The target is a DUF2188 domain-containing protein from Bradyrhizobium: MAGVQYFVTRYKGQWAVSLKDVYSGPYATEQEAIGVAVESAHEQGQAGNDAQVLVQGHDNRFRSEWVYGCDPYPPG

The starting binder is an antibody Fv: VH: EVQLVESGGGLVQPGGSLRLSCATSGFTFSSDYMSWVRQAPGKGLVWIGEVNPTGTTINYTPSLKDQFTISRDNAKNTLYLQMNSLRAEDTAVYYCTRRSLRFSSDGFQYVDYWGQGTLVTVSS VL: DIQMTQSPSSLSASVGDRVTITCRASQDVWLILNWYQQKPGKAPKLLIYYASTLQSGVPSRFSGSGSGTDFTFTISSLQPEDIATYYCQQRYYGYKTFGQGTKLEIK

Computed backbone of the complex, before any changes:
């Protein structure tokens, strides 16, 4: 059962959410983009899939921000 | 073509029960959240509840949860609303709705579809 | 329960006017806020999701802003076909809540 990974990335001074090569955004803040990604990951989990959200840091490395089944929904 | 068609509305006496159905086609029913929303004549929208894609989680507006039961049959692509102990204030148009967040080859889509509604009238 | 309060409850405006409707949540709903349009005799239609993102096919004269508890919906230049009742809806919590609606008429 393959997991679904949502990426929150910087985009032209704003933020975007992506799954594979598909993008949603731009969003004005990291928090807004995280909110969208978490809702998307939660819907995947509610449909029976593993899902998580990864966020691009200032060093361009990604951190785990939210994991379905481990972190609360809504986040908070 | 996406279709959501509500049925089962009509006239019912106070204290009675009705079961509404929402027959769906044109999308993968088992992948989406399904919901019921009602609107009394001349009044605003009231969210009743929703069921997740697998049918394992059902959420209700707290004040309505003892009166209504939502279920889905993924084999028949049909959503149901069981309404019990009906009162005059339950008179409304009942809408079936579909929602999903989609990351597809066509881009990001916020899927939101509504049926045309079915009228339930609770009157002696 | 979270309550969503719209202002005003009704308004009249002329074609070409800028129209503004507000929605206040009794608790923080972040950006998880929709705006719906409902024309008489029709089912509601989603115009805006995530407070400010236009649904596909929605004219650019519609816009939304805000986060947290205070949200604004704007029609930049009112058109005759915009006669409708407008609803905000929070989706942040496990149950969803509509505002009471704002009925918009053309003078």
């Amino acid at each position: 059962m393959a997991g679904v990974q949502y990426f929150v990335t910087r985009y032209k001074g704003q933020w975007a959410v992506s799954l594979k090569d598909v993008y949603s955004g731009p969003y004005a803040t990291e928090q807004e983009a995280i909110g969208v990604a978490v809702e998307s990951a939660h819907e995947q989990g509610q449909a029976g899939n593993d899902a998580q959200v990864l966020v691009q840091g200032h060093d361009n490395r990604f951190r785990s921000e939210w994991v379905y089944g481990c972190d609360p929904y809504p986040p908070g | 073509e996406v279709q959501l068609v509500e049925s089962g509305g009509g006239l019912v006496q106070p204290g009675g029960s009705l079961r509404l159905s929402c027959a769906t086609s044109g999308f993968t029913f088992s992948s989406d959240y399904m919901s019921w929303v009602r609107q009394a004549p001349g009044k605003g929208l009231v969210w009743i509840g929703e069921v997740n894609p697998t049918g394992t989680t059902i959420n209700y507006t707290p004040s309505l949860k003892d009166q209504f039961t939502i279920s889905r049959d993924n084999a028949k692509n049909t959503l149901y609303l069981q309404m019990n102990s009906l009162r005059a204030e339950d008179t409304a148009v009942y809408y079936c709705t579909r929602r999903s967040l989609r990351f597809s080859s066509d881009g990001f889509q916020y899927v939101d579809y509504w049926g045309q509604g079915t009228l339930v009238t609770v009157s002696s | 329960d979270i309550q969503m309060t719209q202002s005003p409850s009704s308004l009249s405006a002329s074609v070409g006017d800028r129209v503004t409707i507000t929605c206040r949540a009794s608790q923080d709903v972040w950006l998880i806020l929709n705006w719906y349009q409902q024309k008489p005799g029709k089912a509601p239609k989603l115009l805006i999701y995530y407070a400010s993102t236009l649904q596909s096919g929605v004219p650019s004269r519609f816009s939304g802003s805000g986060s947290g508890t205070d949200f604004t919906f704007t029609i930049s230049s009112l058109q005759p076909e915009d006669i409708a009742t407008y609803y905000c809806q929070q989706r942040y919590y496990g149950y969803k809540t509509f505002g009471q609606g704002t009925k918009l008429e053309i003078k």

The site centers on a helical stretch of the target from Gln31 to Ala47, which presents Val36, Gln46 and the acidic Glu39 and Glu43. It also takes in strands bearing Tyr6, Leu19 and Val22, and a loop bearing Pro74 and Pro75.

Binder residues carry H: for the heavy chain or L: for the light, numbered sequentially along each chain, while target residues have no prefix. Each mutant is compared with the baseline, the best design so far. Every structure and binding effect here comes from computation, not measurement.

## H:Leu101

What does histidine in place of H:Leu101, in CDR-H3, do?

Result: Computed binding goes down sharply. The leucine rests against Glu39 and Ser40 while its backbone hydrogen-bonds to Glu43. The mutant has no reliable modelled placement, perhaps because a rigid, polar ring fits poorly so close to the helix.

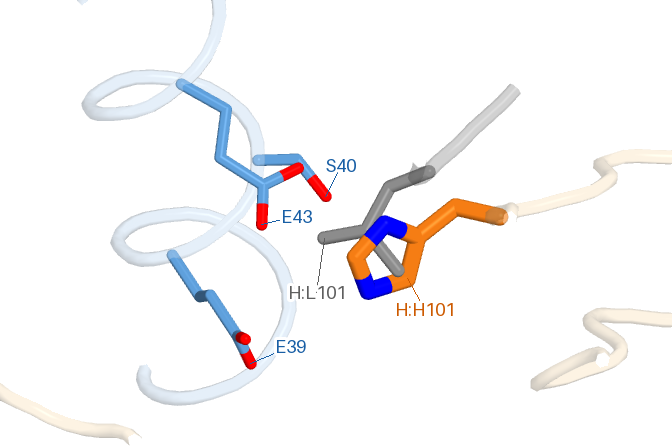
Histidine (orange) in place of H:Leu101 (gray), with target Glu39, Ser40 and Glu43 in blue. The close-ups each come from a single predicted structure, whose polar contacts are dashed; a bond that most other predictions lack is treated as absent in the text.

## H:Arg99 and H:Leu101

What about phenylalanine in place of H:Arg99 and lysine in place of H:Leu101?

Result: The mutant ranks far lower and cannot be placed with confidence. Phenylalanine cannot reproduce the arginine's salt bridge to Glu43, and a positive charge two positions along apparently does not compensate. Either replacement could be responsible.

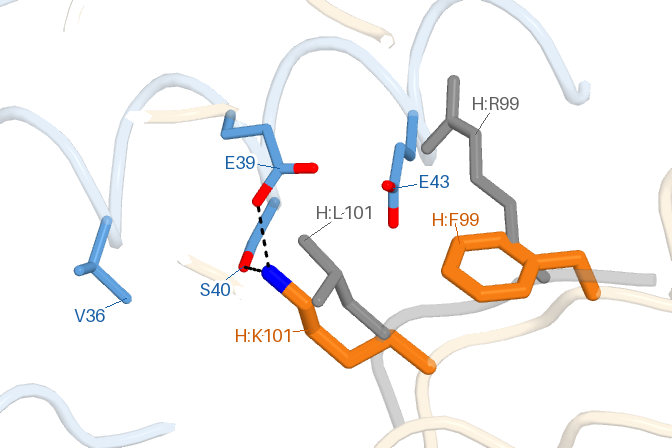
Phenylalanine at H:99 and lysine at H:101, with Val36, Glu39, Ser40 and Glu43.

## L:Tyr50 and L:Tyr92

How do serine in place of L:Tyr50 and glutamine in place of L:Tyr92 fare?

Result: The pair is computed to be strongly unfavorable, with no dependable bound structure. In CDR-L2, L:Tyr50 lies against Val36 and hydrogen-bonds to Glu39. In CDR-L3, L:Tyr92 meets Pro74 and bonds to the backbone of Pro75. Smaller polar side chains probably cannot cover the same surface.

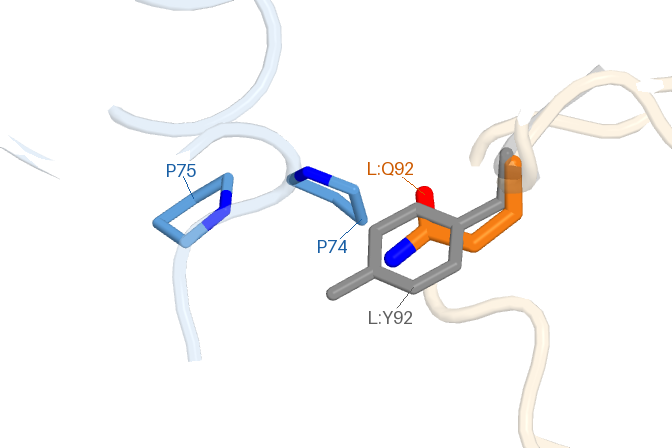
Glutamine at L:92, overlaid on the baseline pose beside Pro74 and Pro75.

## L:Ile32

Does threonine in place of L:Ile32, in CDR-L1, matter?

Result: Computed binding goes down steeply, and the mutant's placement is uncertain. The isoleucine only grazes Glu39 in this model, so its contacts do not explain the loss.

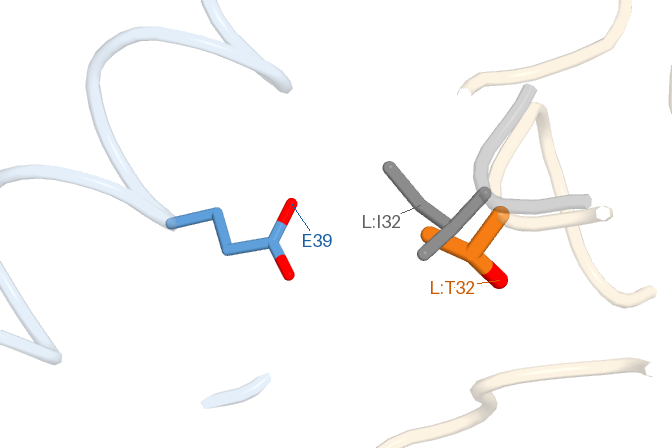
Threonine at L:32, overlaid on the baseline pose beside Glu39.

## H:Pro53

What happens with isoleucine in place of H:Pro53, in CDR-H2?

Result: This mutant ranks far lower, and no convincing complex emerges. Proline sits against Ala47 and also restricts the backbone, so it may hold the loop in a shape that isoleucine cannot maintain.

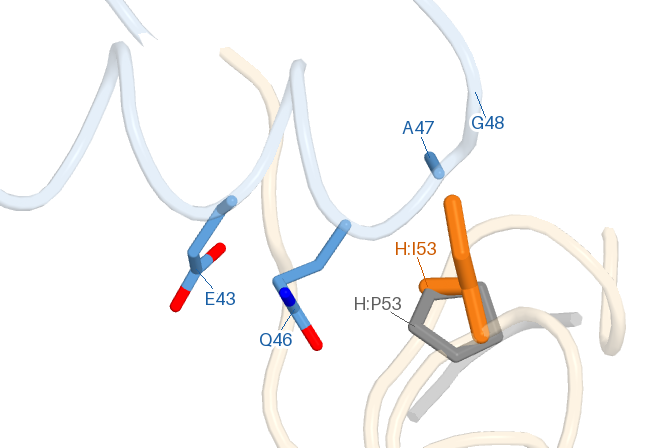
Isoleucine at H:53, overlaid on the baseline pose with Glu43, Gln46, Ala47 and Gly48.

## H:Asn52 and H:Phe103

What follows from aspartate in place of H:Asn52 and glycine in place of H:Phe103?

Result: The combination is computed to be very unfavorable, with no trustworthy pose. The asparagine hydrogen-bonds to both the backbone and side chain of Gln46, while the phenylalanine spreads over the strands around Tyr6, Leu19 and Val22. Aspartate lacks the amide's hydrogen-bond donor and glycine removes the whole ring, and either loss might suffice.

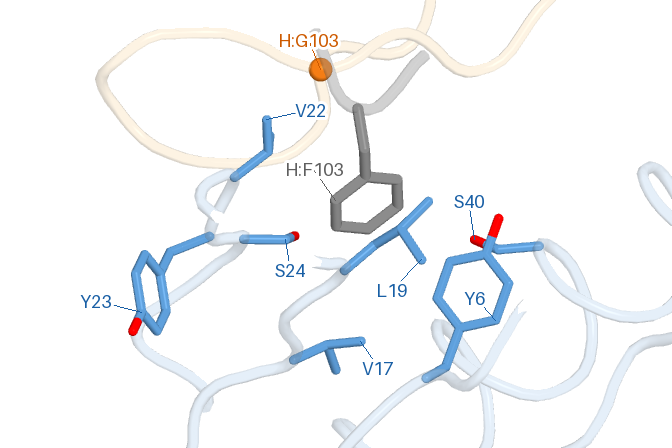
Glycine at H:103, with target residues including Tyr6, Leu19, Val22 and Ser24.

## H:Phe103

How does tyrosine in place of H:Phe103 compare?

Result: Computed binding goes up, and this mutant becomes the baseline. The ring keeps Tyr6 and Leu19, gives up its other strand contacts in this model, and gains a hydrogen bond to Ser40. The added hydroxyl plausibly lets one side chain engage both strands and helix.

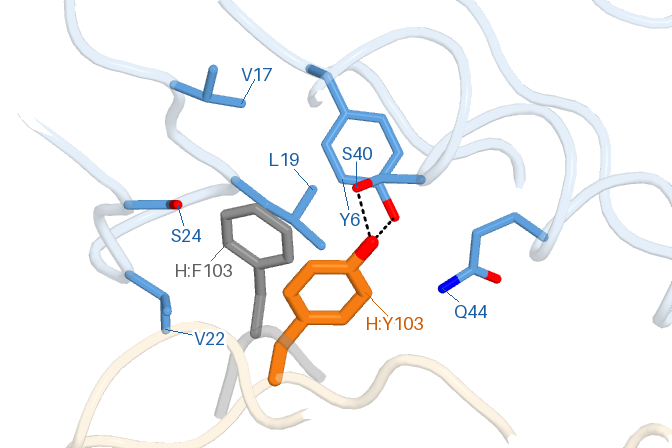
Tyrosine at H:103, with target residues including Tyr6, Leu19 and Ser40.

## H:Tyr33 and L:Tyr50

What do phenylalanine in place of H:Tyr33, in CDR-H1, and histidine in place of L:Tyr50 do?

Result: The mutant ranks higher, and both replacements are carried forward. Phenylalanine still lies against Glu43 and Gln46, suggesting that the hydroxyl is dispensable. Histidine keeps the Val36 contact and the Glu39 hydrogen bond with a smaller ring.

Elsewhere, L:Trp30 picks up Ile34 and Pro75, and H:Thr57 settles against Gln46. Other CDR-H2 contacts disappear, including the bond from H:Asn52 to the Gln46 side chain. Neither replacement can be credited alone.

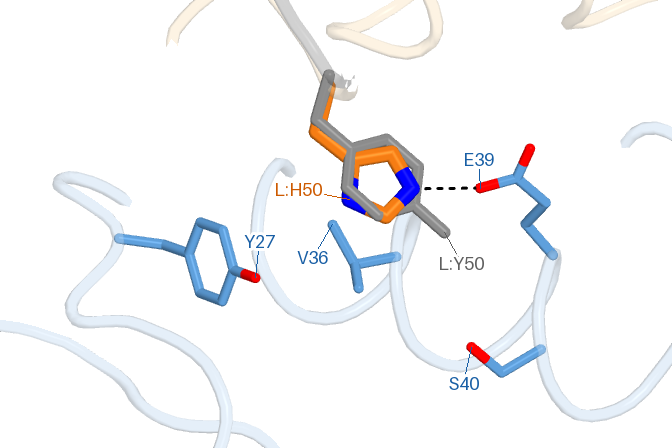
Histidine at L:50, with Tyr27, Val36, Edge residues Glu39 and Ser40.

## H:Phe33 and H:Tyr103

What about serine in place of H:Phe33 and glutamine in place of H:Tyr103?

Result: Computed binding goes down heavily, leaving no reliable pose. In the baseline, H:Phe33 covers Glu43 and Gln46, and H:Tyr103 covers Leu19 and Val22. Removing both rings probably costs too much packing surface.

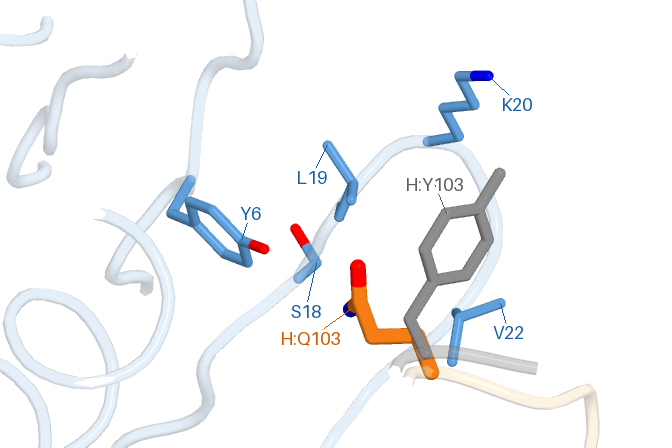
Glutamine at H:103, with Tyr6, Ser18, Leu19, Lys20 and Val22.

## H:Gly107 and L:Tyr92

How do asparagine in place of H:Gly107 and tryptophan in place of L:Tyr92 fare?

Result: The mutant ranks about level, so the baseline stays. Position H:107 only brushes the strands with either residue. Tryptophan keeps Pro74 and Pro75, reaches Gly35, Glu39 and Tyr73, and trades the Pro75 hydrogen bond for one from its own backbone to Tyr73. The heavy chain gains some contacts but loosens around Gln46, so gains and losses may cancel.

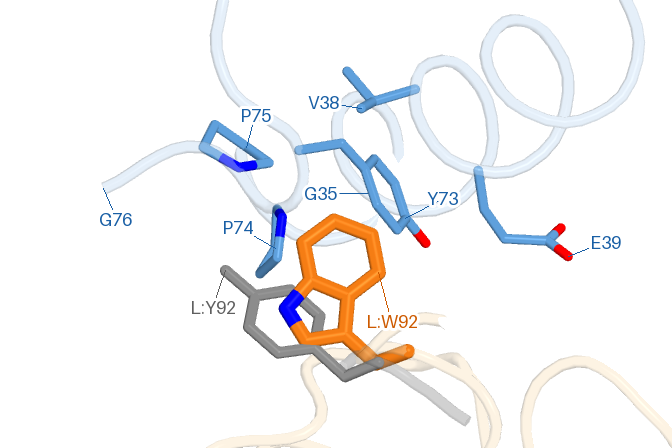
Tryptophan at L:92, with target residues including Gly35, Glu39, Tyr73, Pro74 and Pro75.

## H:Thr54 and L:Leu31

What happens with isoleucine in place of both H:Thr54 and L:Leu31?

Result: The pair is computed to be favorable and joins the baseline. H:Ile54 rests on Ala47, which threonine hardly reaches, and a larger nonpolar side chain should suit that methyl group. L:Ile31 meets Tyr27, Glu32 and Val36, just as leucine does. The visible gain is at H:54, but a subtler fit at L:31 could also contribute.

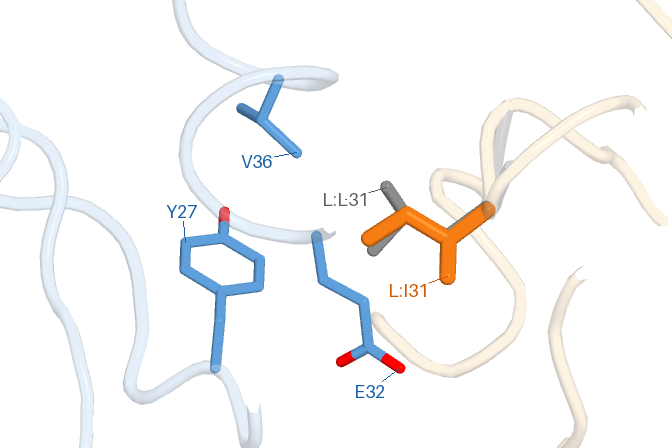
Isoleucine at L:31, with Tyr27, Glu32 and Val36.

## L:Ile31

What does phenylalanine in place of L:Ile31 do?

Result: It ranks lower. The ring keeps Glu32 and Val36 but exchanges Tyr27 for Gly35. L:Trp30 also loses Gln31 and H:Thr57 loses its hold on Gln46, suggesting that the extra bulk shifts the binder on the helix.

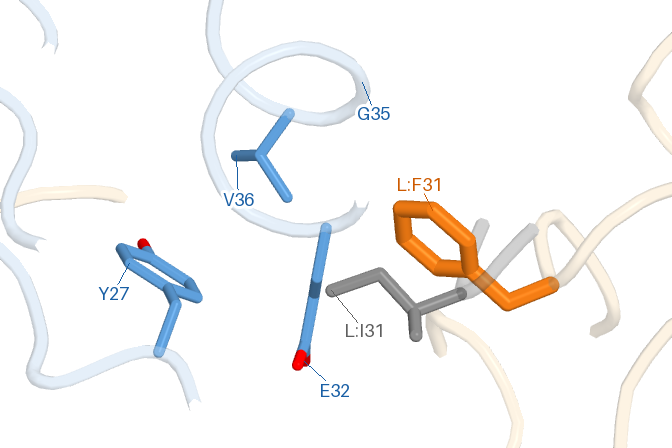
Phenylalanine at L:31, with Tyr27, Glu32, Gly35 and Val36.

## H:Asn52 and L:Ile31

How about leucine in place of H:Asn52 and tyrosine in place of L:Ile31?

Result: Computed binding goes down sharply, and the complex cannot be modelled confidently. Leucine's side chain cannot hydrogen-bond to the Gln46 backbone, and tyrosine may crowd the spot by Tyr27, Glu32 and Val36. Their effects cannot be separated here.

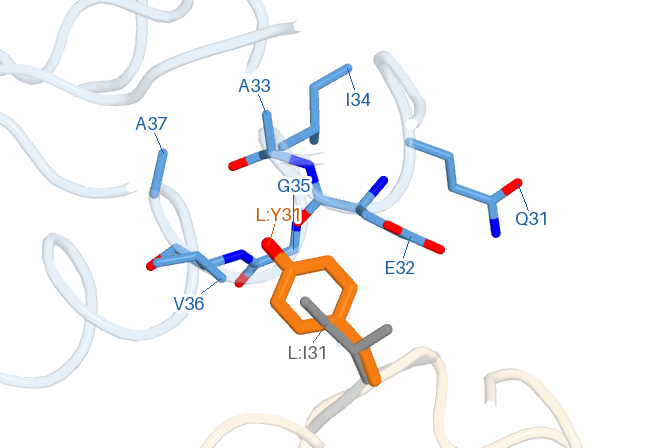
Tyrosine at L:31, overlaid on the baseline pose beside Gln31 through Ala37.

## H:Arg99

What is the effect of asparagine in place of H:Arg99?

Result: The replacement is computed to be strongly unfavorable, with no credible placement. Short, neutral asparagine cannot form the salt bridge to Glu43. This single change suggests that arginine's charge, reach or both are needed.

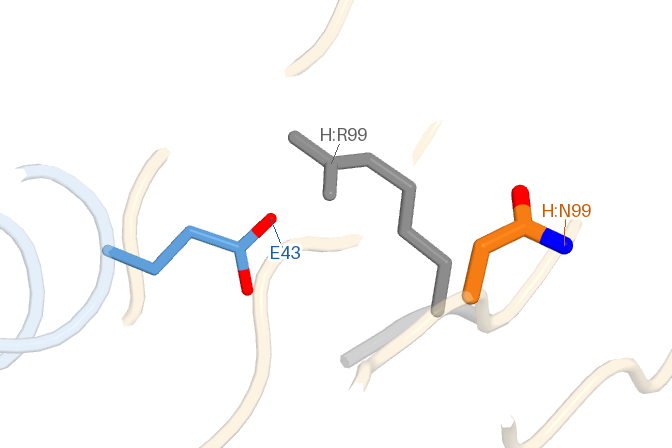
Asparagine at H:99, overlaid on the baseline pose beside Glu43.

## H:Asn52

How does threonine in place of H:Asn52 compare?

Result: The mutant ranks far lower. Threonine still touches Gln46 but loses the hydrogen bond to its backbone. H:Ile54 comes off Ala47 and H:Thr57 off Gln46, although L:Tyr92 gains a backbone bond to Tyr73. The asparagine appears to anchor CDR-H2 at the end of the helix.

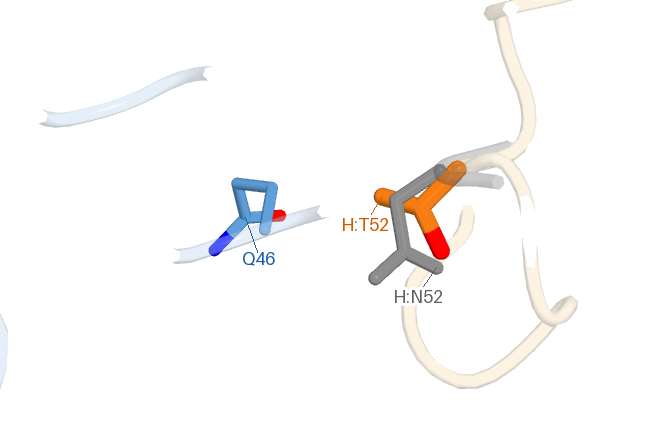
Threonine at H:52, with Gln46.

## H:Ser105 and L:Ile32

What do leucine in place of H:Ser105 and phenylalanine in place of L:Ile32 do?

Result: Computed binding goes down. Position H:105 only skims Val22 either way. L:Ile32 contacts Val36 and Glu39 in this baseline, whereas phenylalanine contacts Gly35 and Glu39. L:Trp30 loses Gly35 and L:Ile31 loses Val36, so the ring may disturb its neighbors, though the leucine could share the blame.

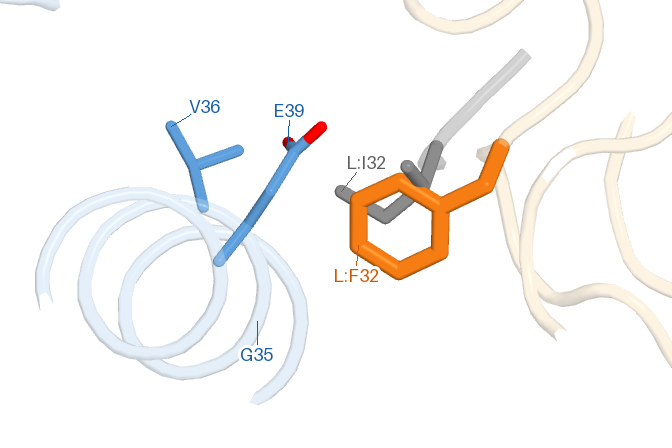
Phenylalanine at L:32, with Gly35, Val36 and Glu39.

## H:Thr57 and L:Ile32

What about glutamine in place of H:Thr57 and threonine in place of L:Ile32?

Result: The pair is computed to be very unfavorable. Glutamine loses the hydrogen bond and packing with Gln46, although H:Asn52 gains a bond there. L:Thr32 leaves Val36 and scarcely reaches Glu39, while L:Trp30 loses Pro75. Threonine at L:32 also fares badly alone in the starting design, so the glutamine's share is unclear.

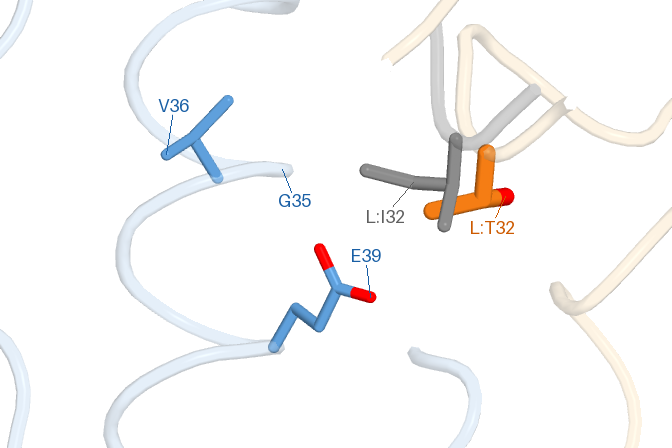
Threonine at L:32, with Gly35, Val36 and Glu39.

## What this target wants

The best design overall is: VH: EVQLVESGGGLVQPGGSLRLSCATSGFTFSSDFMSWVRQAPGKGLVWIGEVNPIGTTINYTPSLKDQFTISRDNAKNTLYLQMNSLRAEDTAVYYCTRRSLRYSSDGFQYVDYWGQGTLVTVSS VL: DIQMTQSPSSLSASVGDRVTITCRASQDVWIILNWYQQKPGKAPKLLIYHASTLQSGVPSRFSGSGSGTDFTFTISSLQPEDIATYYCQQRYYGYKTFGQGTKLEIK

It carries H:Phe33, H:Ile54, H:Tyr103, L:Ile31 and L:His50. It ranks far higher than the start, and its interface is predicted with moderate confidence.

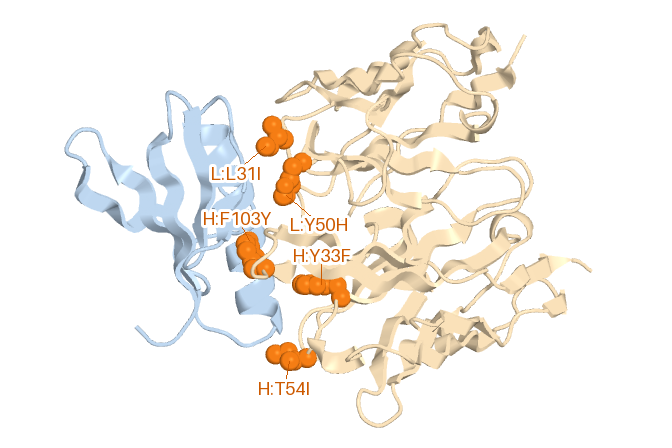
The whole final complex, with the target pale blue, the binder pale orange and the side chains that differ from the start as orange spheres.

The predictions favor a binder that answers the helix's acids with positive charge and hydrogen bonds: H:Arg99 at Glu43, L:His50 at Glu39, and the unvaried L:Arg91 at both. At the end of the helix, they favor H:Asn52 and H:Thr57 bonding to Gln46, with H:Pro53 and H:Ile54 against Ala47.

Aromatic rings are favored at H:33 over the helix, at L:92 by the target's prolines, and at H:103 over the strands, where tyrosine can also reach Ser40. Branched aliphatic side chains suit H:101, L:31 and L:32. Several of these preferences rest only on paired replacements.

The predictions argue against removing the H:Arg99 charge, the H:Asn52 amide or the H:Pro53 ring, and against trading interface aromatics for small or flexible polar residues. They also disfavor histidine at H:101, threonine at L:32, and bulky rings at L:31 and probably L:32.